The target is an HTH hxlR-type domain-containing protein from the Terrabacteria group.

Target sequence: MADRHTRVTVNGTSSQEGDCEPDSNVCGLRDVLDRIGDTWSVLVIIQLRLHGRRRFGQLLRSVEGISQRMLTVTLRRLQRDGLISRTVLDTSPPQVEYALTGTGESLTVVLRQLVDWATDNRESIAAARRRWDRGADTPTHSL

Starting nanobody, numbered sequentially along its chain: QVQLQESGGGLVQAGGSLRLSCAASGNQSGIIFDGWYRQAPGKEREFVAAIIFPGGNTYADSVKGRFTISRDNAKNTVYLQMNSLKPEDTAVYYCASFDGSYWGQGTQVTVSS

Structure prediction before any mutation:
């Protein structure tokens, strides 16, 4: 039976050195930007914010179009970044649940603002894309 | 200041239907009301249904197949169509953003047996 409670990462000696490059003022920011730029990560975060705790199969059915492989990768990445937690329930057979951490929940406020911005600018972005696809803003005549 | 106004609640017999509406007012364009929550007396608030960009709609397991969420962008209004209502659906229904930053004042739904 899988462990009911597992310590995250390398045991109690884990270091903060991997959180920041020595010469970068934006070390943690890049990781967050990678997650909010990943559609599957955003959708999983929102599903957990709405439903609370969810098992793998529930997420697989809730996130339209995601494959089992991609959900596995997405959950692992989110867990590695401390945005979700994975809990093994003491049931027979054992069940695994995922939930947002406090950090993951606080990120949903930022995601809310991003969604609002995208919605407000949807038509402007679409119009710009149509002009580009027609070649109106491209100085060269590509063949 | 965002103001959310739910409407369409009321008393209905088990097996019946209701349609809830949530409209936003105020100067903030682009505010997206994503879904519905409910709270029965003495119980914790629970998620009911939401519209998720871009993944479409998601529902609590207890209402899937009976409730349908939809949005009218021209009216900036979110609807919850509730069919095959059961006494356990009795609650105050709130519209809200998915992150919990915006909440309506609630509308009572009572399902009698």
């Amino acid at each position: 039976m899988a462990d009911r409670h597992t310590r995250v990462t390398v045991n109690g000696t884990s270091s903060q050195e991997g959180d920041c490059e020595p010469d970068s003022n934006v070390c943690g920011l890049r990781d967050v930007l990678d997650r909010i730029g990943d559609t599957w990560s955003v959708l999983v975060i929102i599903q957990l914010r709405l439903h609370g705790r969810r098992r793998f199969g529930q997420l697989l059915r809730s996130v339209e179009g995601i494959s089992q492989r991609m959900l596995t990768v997405t959950l692992r990445r989110l867990q590695r970044d401390g945005l979700i937690s994975r809990t093994v329930l003491d049931t027979s057979p054992p069940q695994v649940e995922y939930a947002l951490t406090g950090t993951g929940e606080s990120l949903t406020v930022v995601l809310r603002q991003l969604v609002d911005w995208a919605t407000d600018n949807r038509e402007s972005i679409a119009a710009a894309r149509r002009r580009w696809d027609r070649g109106a803003d491209t100085p060269t005549h590509s063949l | 200041q965002v103001q959310l106004q739910e409407s369409g609640g009321g008393l209905v017999q088990a097996g019946g239907s209701l349609r809830l509406s949530c409209a936003a007012s105020g100067n903030q364009s682009g505010i997206i009301f994503d879904g519905w929550y409910r709270q029965a007396p003495g119980k914790e608030r629970e998620f009911v249904a939401a519209i998720i960009f871009p993944g479409g709609n998601t529902y609590a397991d207890s209402v899937k197949g009976r409730f349908t969420i939809s949005r009218d962008n021209a009216k900036n209004t979110v609807y919850l169509q509730m069919n095959s209502l059961k006494p356990e659906d009795t609650a105050v229904y709130y519209c809200a953003s998915f992150d919990g930053s915006y909440w309506g004042q609630g509308t009572q739904v009572t399902v009698s047996s």

All structures and binding outcomes here are predictions, with no measurements behind them.

In the first step, variant S29D+F98M behaved as a poorer predicted binder than the starting design, which remained the reference (the best design so far). Phe98, in the binder's CDR3, had nestled against target Ile46, Leu50, Thr108, Leu111 and Arg112, whereas methionine reached only Leu50. CDR1 position 29 grazed target Asp120 either way, so losing the ring was the likelier cause.

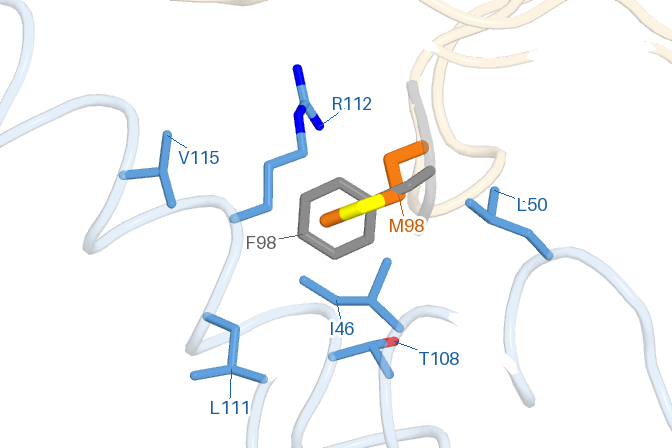
F98M near target Ile46, Leu50, Leu111 and Arg112, with the old side chain gray, the new one orange and target residues blue. Only one of the repeated predictions is pictured each time, with dashes for its possible hydrogen bonds; only those that persist from model to model count as bonds in the text.

The F33M+G55Y variant was predicted to bind more tightly and became the reference. Tyr55 in CDR2 lay against target Val42, Leu43 and Ile46, a hydrophobic patch that glycine had hardly reached. Binder position 33 made no steady contact before or after, but neighbouring contacts rearranged, so either mutation could have contributed.

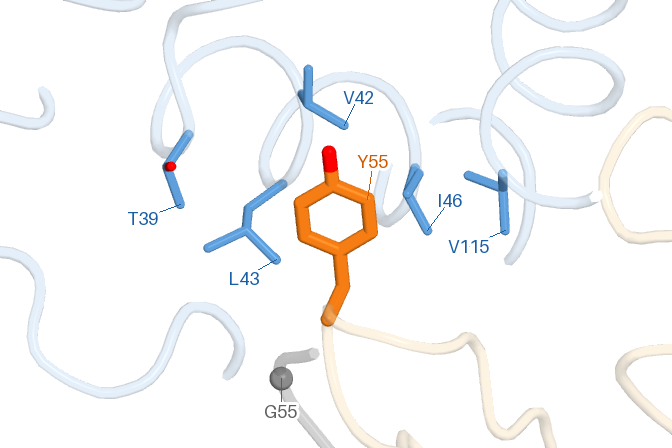
G55Y beside target Val42, Leu43 and Ile46.

When I32G+G100R was applied, modelled binding strengthened, and both mutations were carried forward. Binder position 32 gave up its packing on target Asp116 and Thr119, while the new Arg100 rested against target Arg49 despite their like charges. Those contacts do not readily explain the gain, though binder Ile52 also recovered its contact with target Leu50.

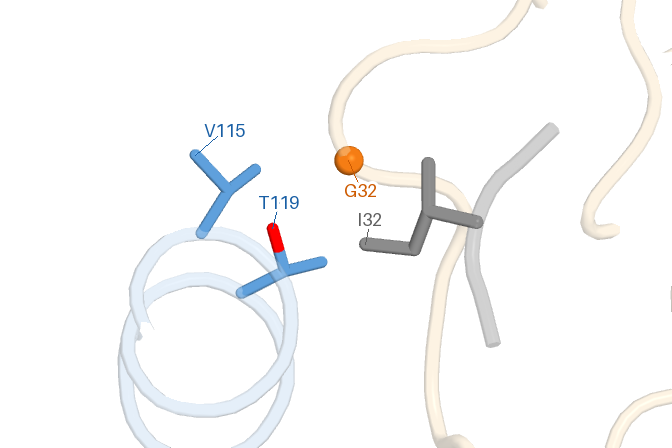
I32G near target Val115 and Thr119, with the old binder laid onto the new pose.

The G30R+D34G variant was predicted to bind about as well and was not kept. The new arginine only brushed target Asp116 and Asp120, forming no salt bridge, and binder Asp34 by now had no steady contact to lose.

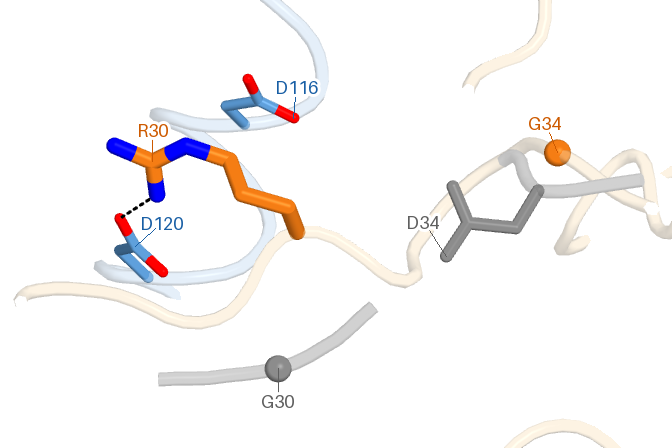
G30R+D34G with target Asp116 and Asp120, the old binder overlaid on the new pose.

The N27R+Y55K variant was expected to bind about as strongly, so the reference stood. Binder Arg27 formed a salt bridge with target Asp116, while Lys55 lost the tyrosine's contacts with target Thr39 and Leu43. Gain and loss may have cancelled.

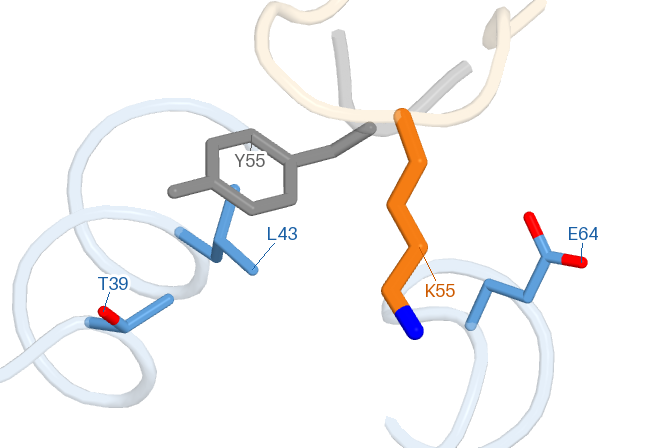
Y55K with target Thr39, Leu43 and Glu64.

Variant Q28Y+G30R+I52E behaved as a severely compromised binder in the predictions and was dropped. The two CDR1 positions had little contact with the target. In CDR2, Glu52 traded isoleucine's packing on target Ile46 and Leu50 for a hydrogen bond to Gln47, and placing a charge by that greasy surface was plausibly costly.

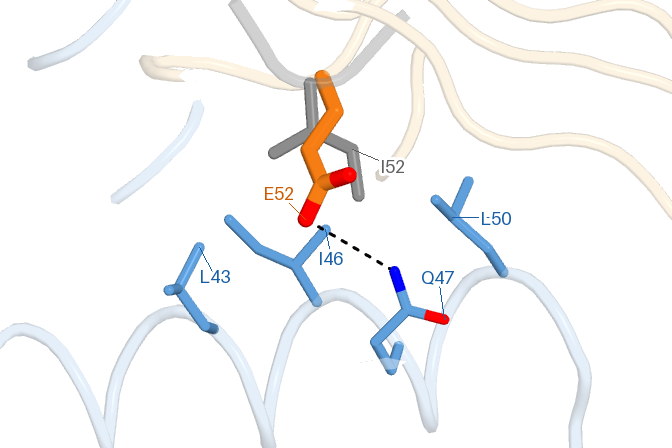
I52E among target Ile46, Gln47 and Leu50.

The G32A+T58D+F98Y variant was predicted to bind far less tightly than the reference. Binder Ala32 made little contact, and Asp58 preserved the hydrogen bonds to target Gln47 and His51. Tyr98 hydrogen-bonded to the backbone of target Arg112 but lost Leu111. Its hydroxyl may suit this hydrophobic site poorly, although the new charge at 58 could also matter.

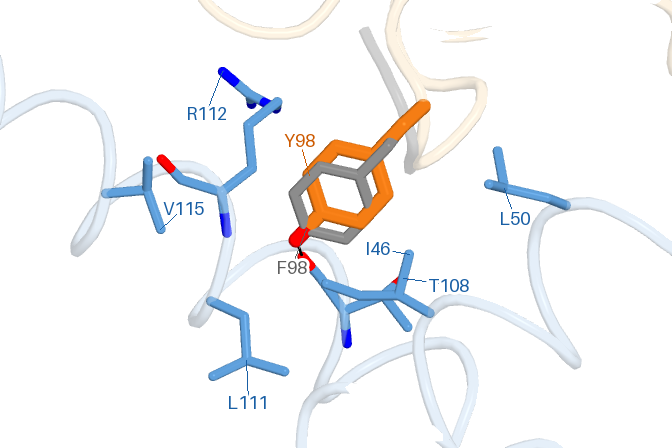
F98Y with target Ile46, Leu111 and Arg112.

When Y55E+F98Q was applied, computed binding weakened sharply. Polar side chains replaced two rings, one that had covered target Thr39 and Leu43 and another that had met target Ile46, Leu111 and Arg112. The variant could not be placed reliably on the target, leaving its contacts unknown.

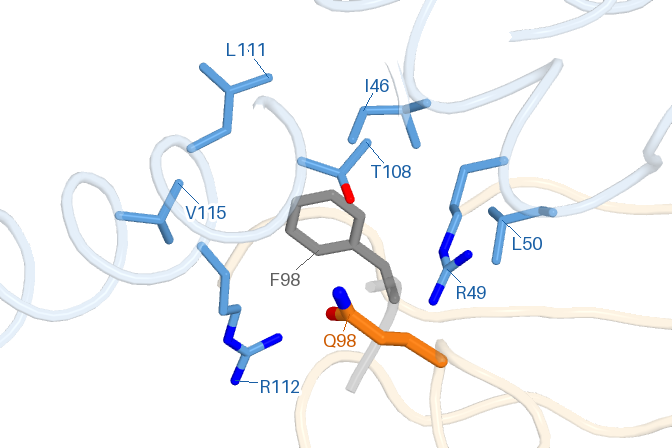
F98Q with target Ile46, Leu111 and Arg112.

The Q28Y+D99Y variant was predicted to bind far worse. Binder Tyr28 found no steady partner. Tyr99 kept a backbone hydrogen bond to target Arg49 but lost aspartate's salt bridge with target Arg112 and its packing on Thr108 and Val109, suggesting that a small acid fits this spot.

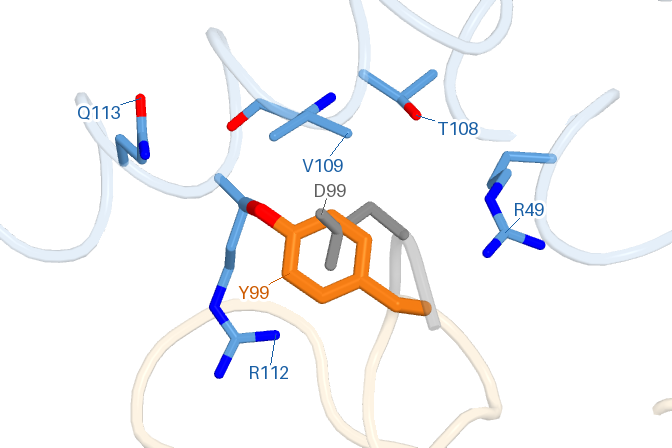
D99Y beside target Arg49, Thr108, Val109 and Arg112.

The G30D+Y59T+F98H variant was expected to bind much less strongly. Binder positions 30 and 59 remained marginal, while His98 lost target Ile46 and Leu111 and the whole pose shifted. A smaller, more polar ring seemed a poor substitute for phenylalanine.

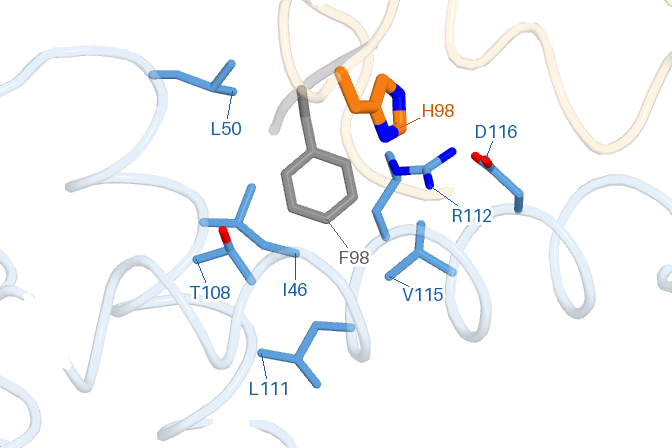
F98H near target Ile46, Leu111 and Arg112.

Variant G30S+F98N behaved as a much weaker predicted binder. Binder Ser30 gained a hydrogen bond to target Asp116, but Asn98 retained only target Arg112 among the ring's partners. The added polar contact apparently could not repay the lost hydrophobic ones.

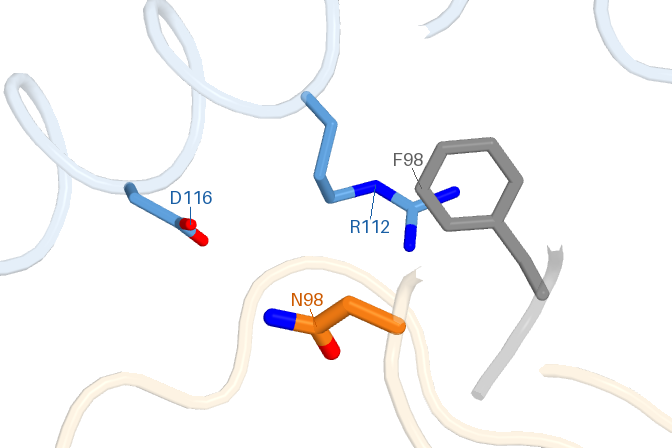
F98N with target Arg112 and Asp116, the old binder overlaid on the new pose.

The I52V+F98Q variant was modelled as binding far less tightly. The shorter Val52 no longer reached target Leu50, and Gln98 lost target Ile46 and Leu111, though its backbone hydrogen-bonded to Arg49. Both mutations thinned the hydrophobic contact, so they may share the blame.

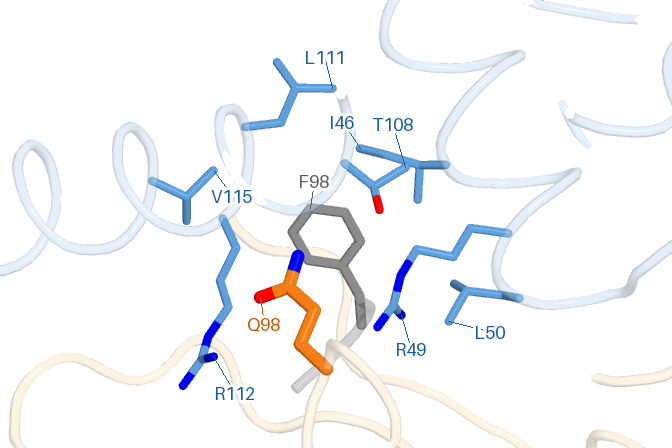
F98Q among target Ile46, Arg49, Leu111 and Arg112.

When G30A+F98L was applied, predicted binding fell steeply. Binder Ala30 picked up target Asp116, while Leu98 touched target Leu50 in place of Ile46, Leu111 and Arg112. As with methionine, being hydrophobic seemed insufficient without the ring's size and flat shape.

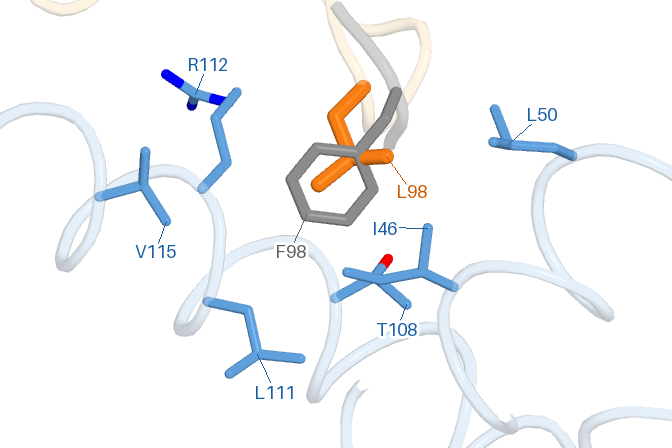
F98L with target Ile46, Leu50, Leu111 and Arg112.

The Y55H+Y102R variant was predicted to bind about as well as the reference, which was still the design from the third step and stayed in place. Binder His55 held on to target Leu43. Arg102 exchanged tyrosine's hydrogen bond and packing with target Arg112 for a salt bridge to Asp116, perhaps offsetting the repulsion between the two arginines.

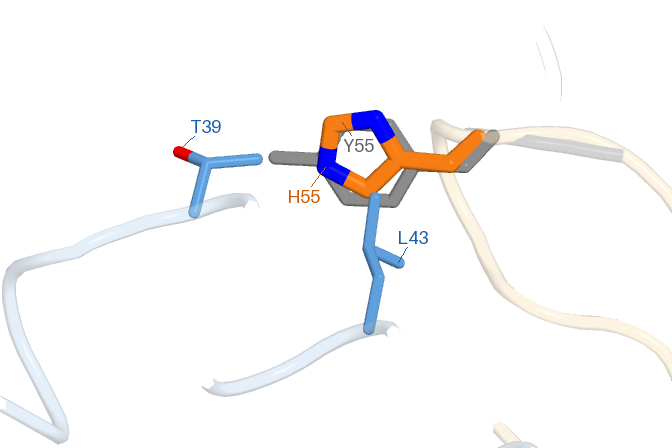
Y55H beside target Thr39 and Leu43.

The I31D+Y55V variant was expected to bind about as strongly and was not retained. Binder Asp31 only skimmed target Asp116, while Val55 sat against target Leu43 and Ile46. Position 55 therefore did not appear to need an aromatic ring.

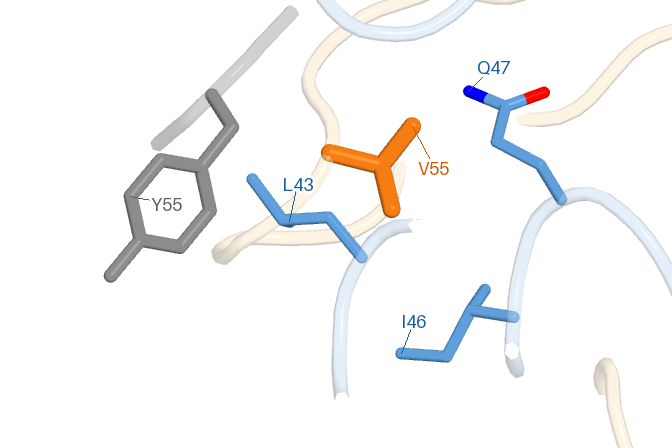
Y55V near target Leu43 and Ile46, the old binder overlaid on the new pose.

Variant D99F+Y102Q behaved as a badly compromised binder in the predictions. Phe99 still touched target Arg112 but lost the salt bridge, along with the backbone hydrogen bond to target Arg49, and binder Gln102 made no steady contact. This again pointed to the acid at 99, though the mutations were not separated.

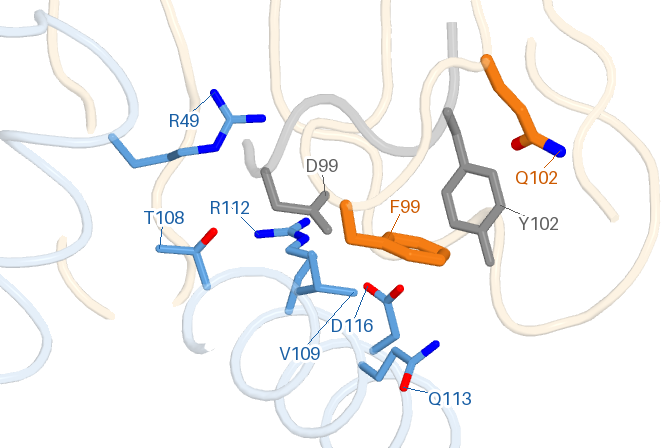
D99F+Y102Q with target Arg49, Thr108, Val109 and Arg112.

The D34G+I52L+G56R variant was predicted to bind more tightly and became the reference. Where glycine had made no steady contact, Arg56 in CDR2 hydrogen-bonded to the backbone of target Arg61 and lay against Glu64, an acid suited to its positive charge. Binder Leu52 only grazed target Ile46, Gln47 and Leu50, and position 34 remained without a partner, so the arginine seemed the likeliest contributor.

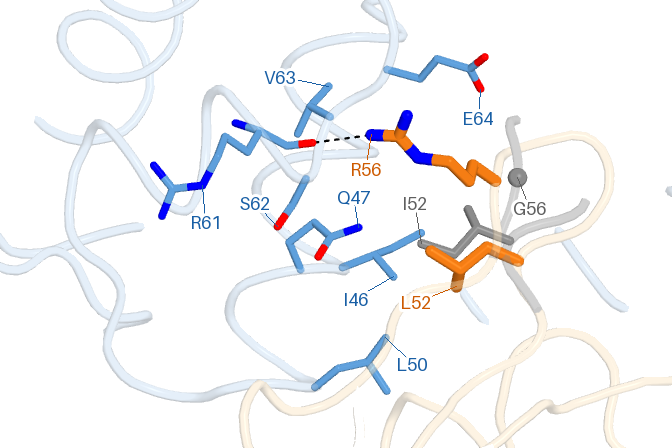
I52L+G56R with target Ile46, Leu50, Arg61 and Glu64.

When R56G+S97Y was applied, modelled binding weakened, and the reference stood. Binder Tyr97 gained packing on target Arg112, but Gly56 lost target Arg61 and Glu64, and the salt bridge from binder Asp61 to target Arg54 also disappeared. This supported a role for Arg56 without isolating it.

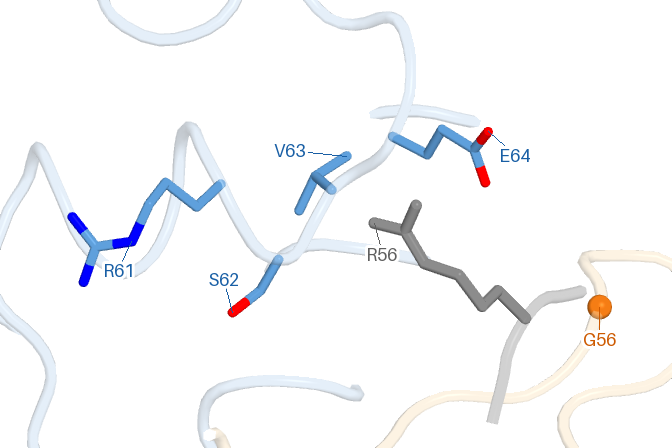
R56G beside target Arg61, Ser62, Val63 and Glu64.

The best design overall carried I32G+F33M+D34G+I52L+G55Y+G56R+G100R. It was predicted to bind far better than the starting nanobody, with a confidently modelled interface.

Final sequence: QVQLQESGGGLVQAGGSLRLSCAASGNQSGIGMGGWYRQAPGKEREFVAAILFPYRNTYADSVKGRFTISRDNAKNTVYLQMNSLKPEDTAVYYCASFDRSYWGQGTQVTVSS

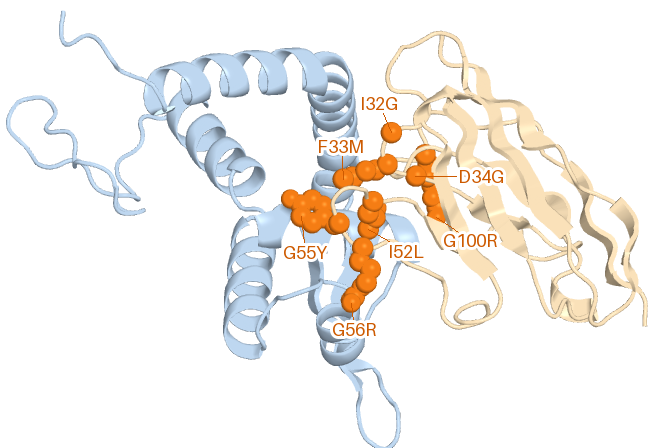
The final complex, with the target pale blue, the binder pale orange and the side chains that differ from the start as orange spheres.

The predictions favor a binder anchored by Phe98, against target Ile46, Leu50, Thr108, Leu111 and Arg112, and by Asp99, salt-bridged to target Arg112. In CDR2 they favor isoleucine or leucine at 52 and probably an arginine at 56 reaching target Arg61 and Glu64. Binder position 55 is more forgiving: tyrosine covers target Thr39 and Leu43, but variants with histidine, valine or lysine fared similarly.

The modelled interface also includes binder Phe47 and Ala50 on target Leu50, binder Thr58 hydrogen-bonded to target Gln47 and His51, and binder Asp61 paired with target Arg54, though none was tested alone. The mutations to avoid, each judged alongside others, are any of the tested replacements for Phe98, an aromatic residue in place of Asp99, and an acid at 52.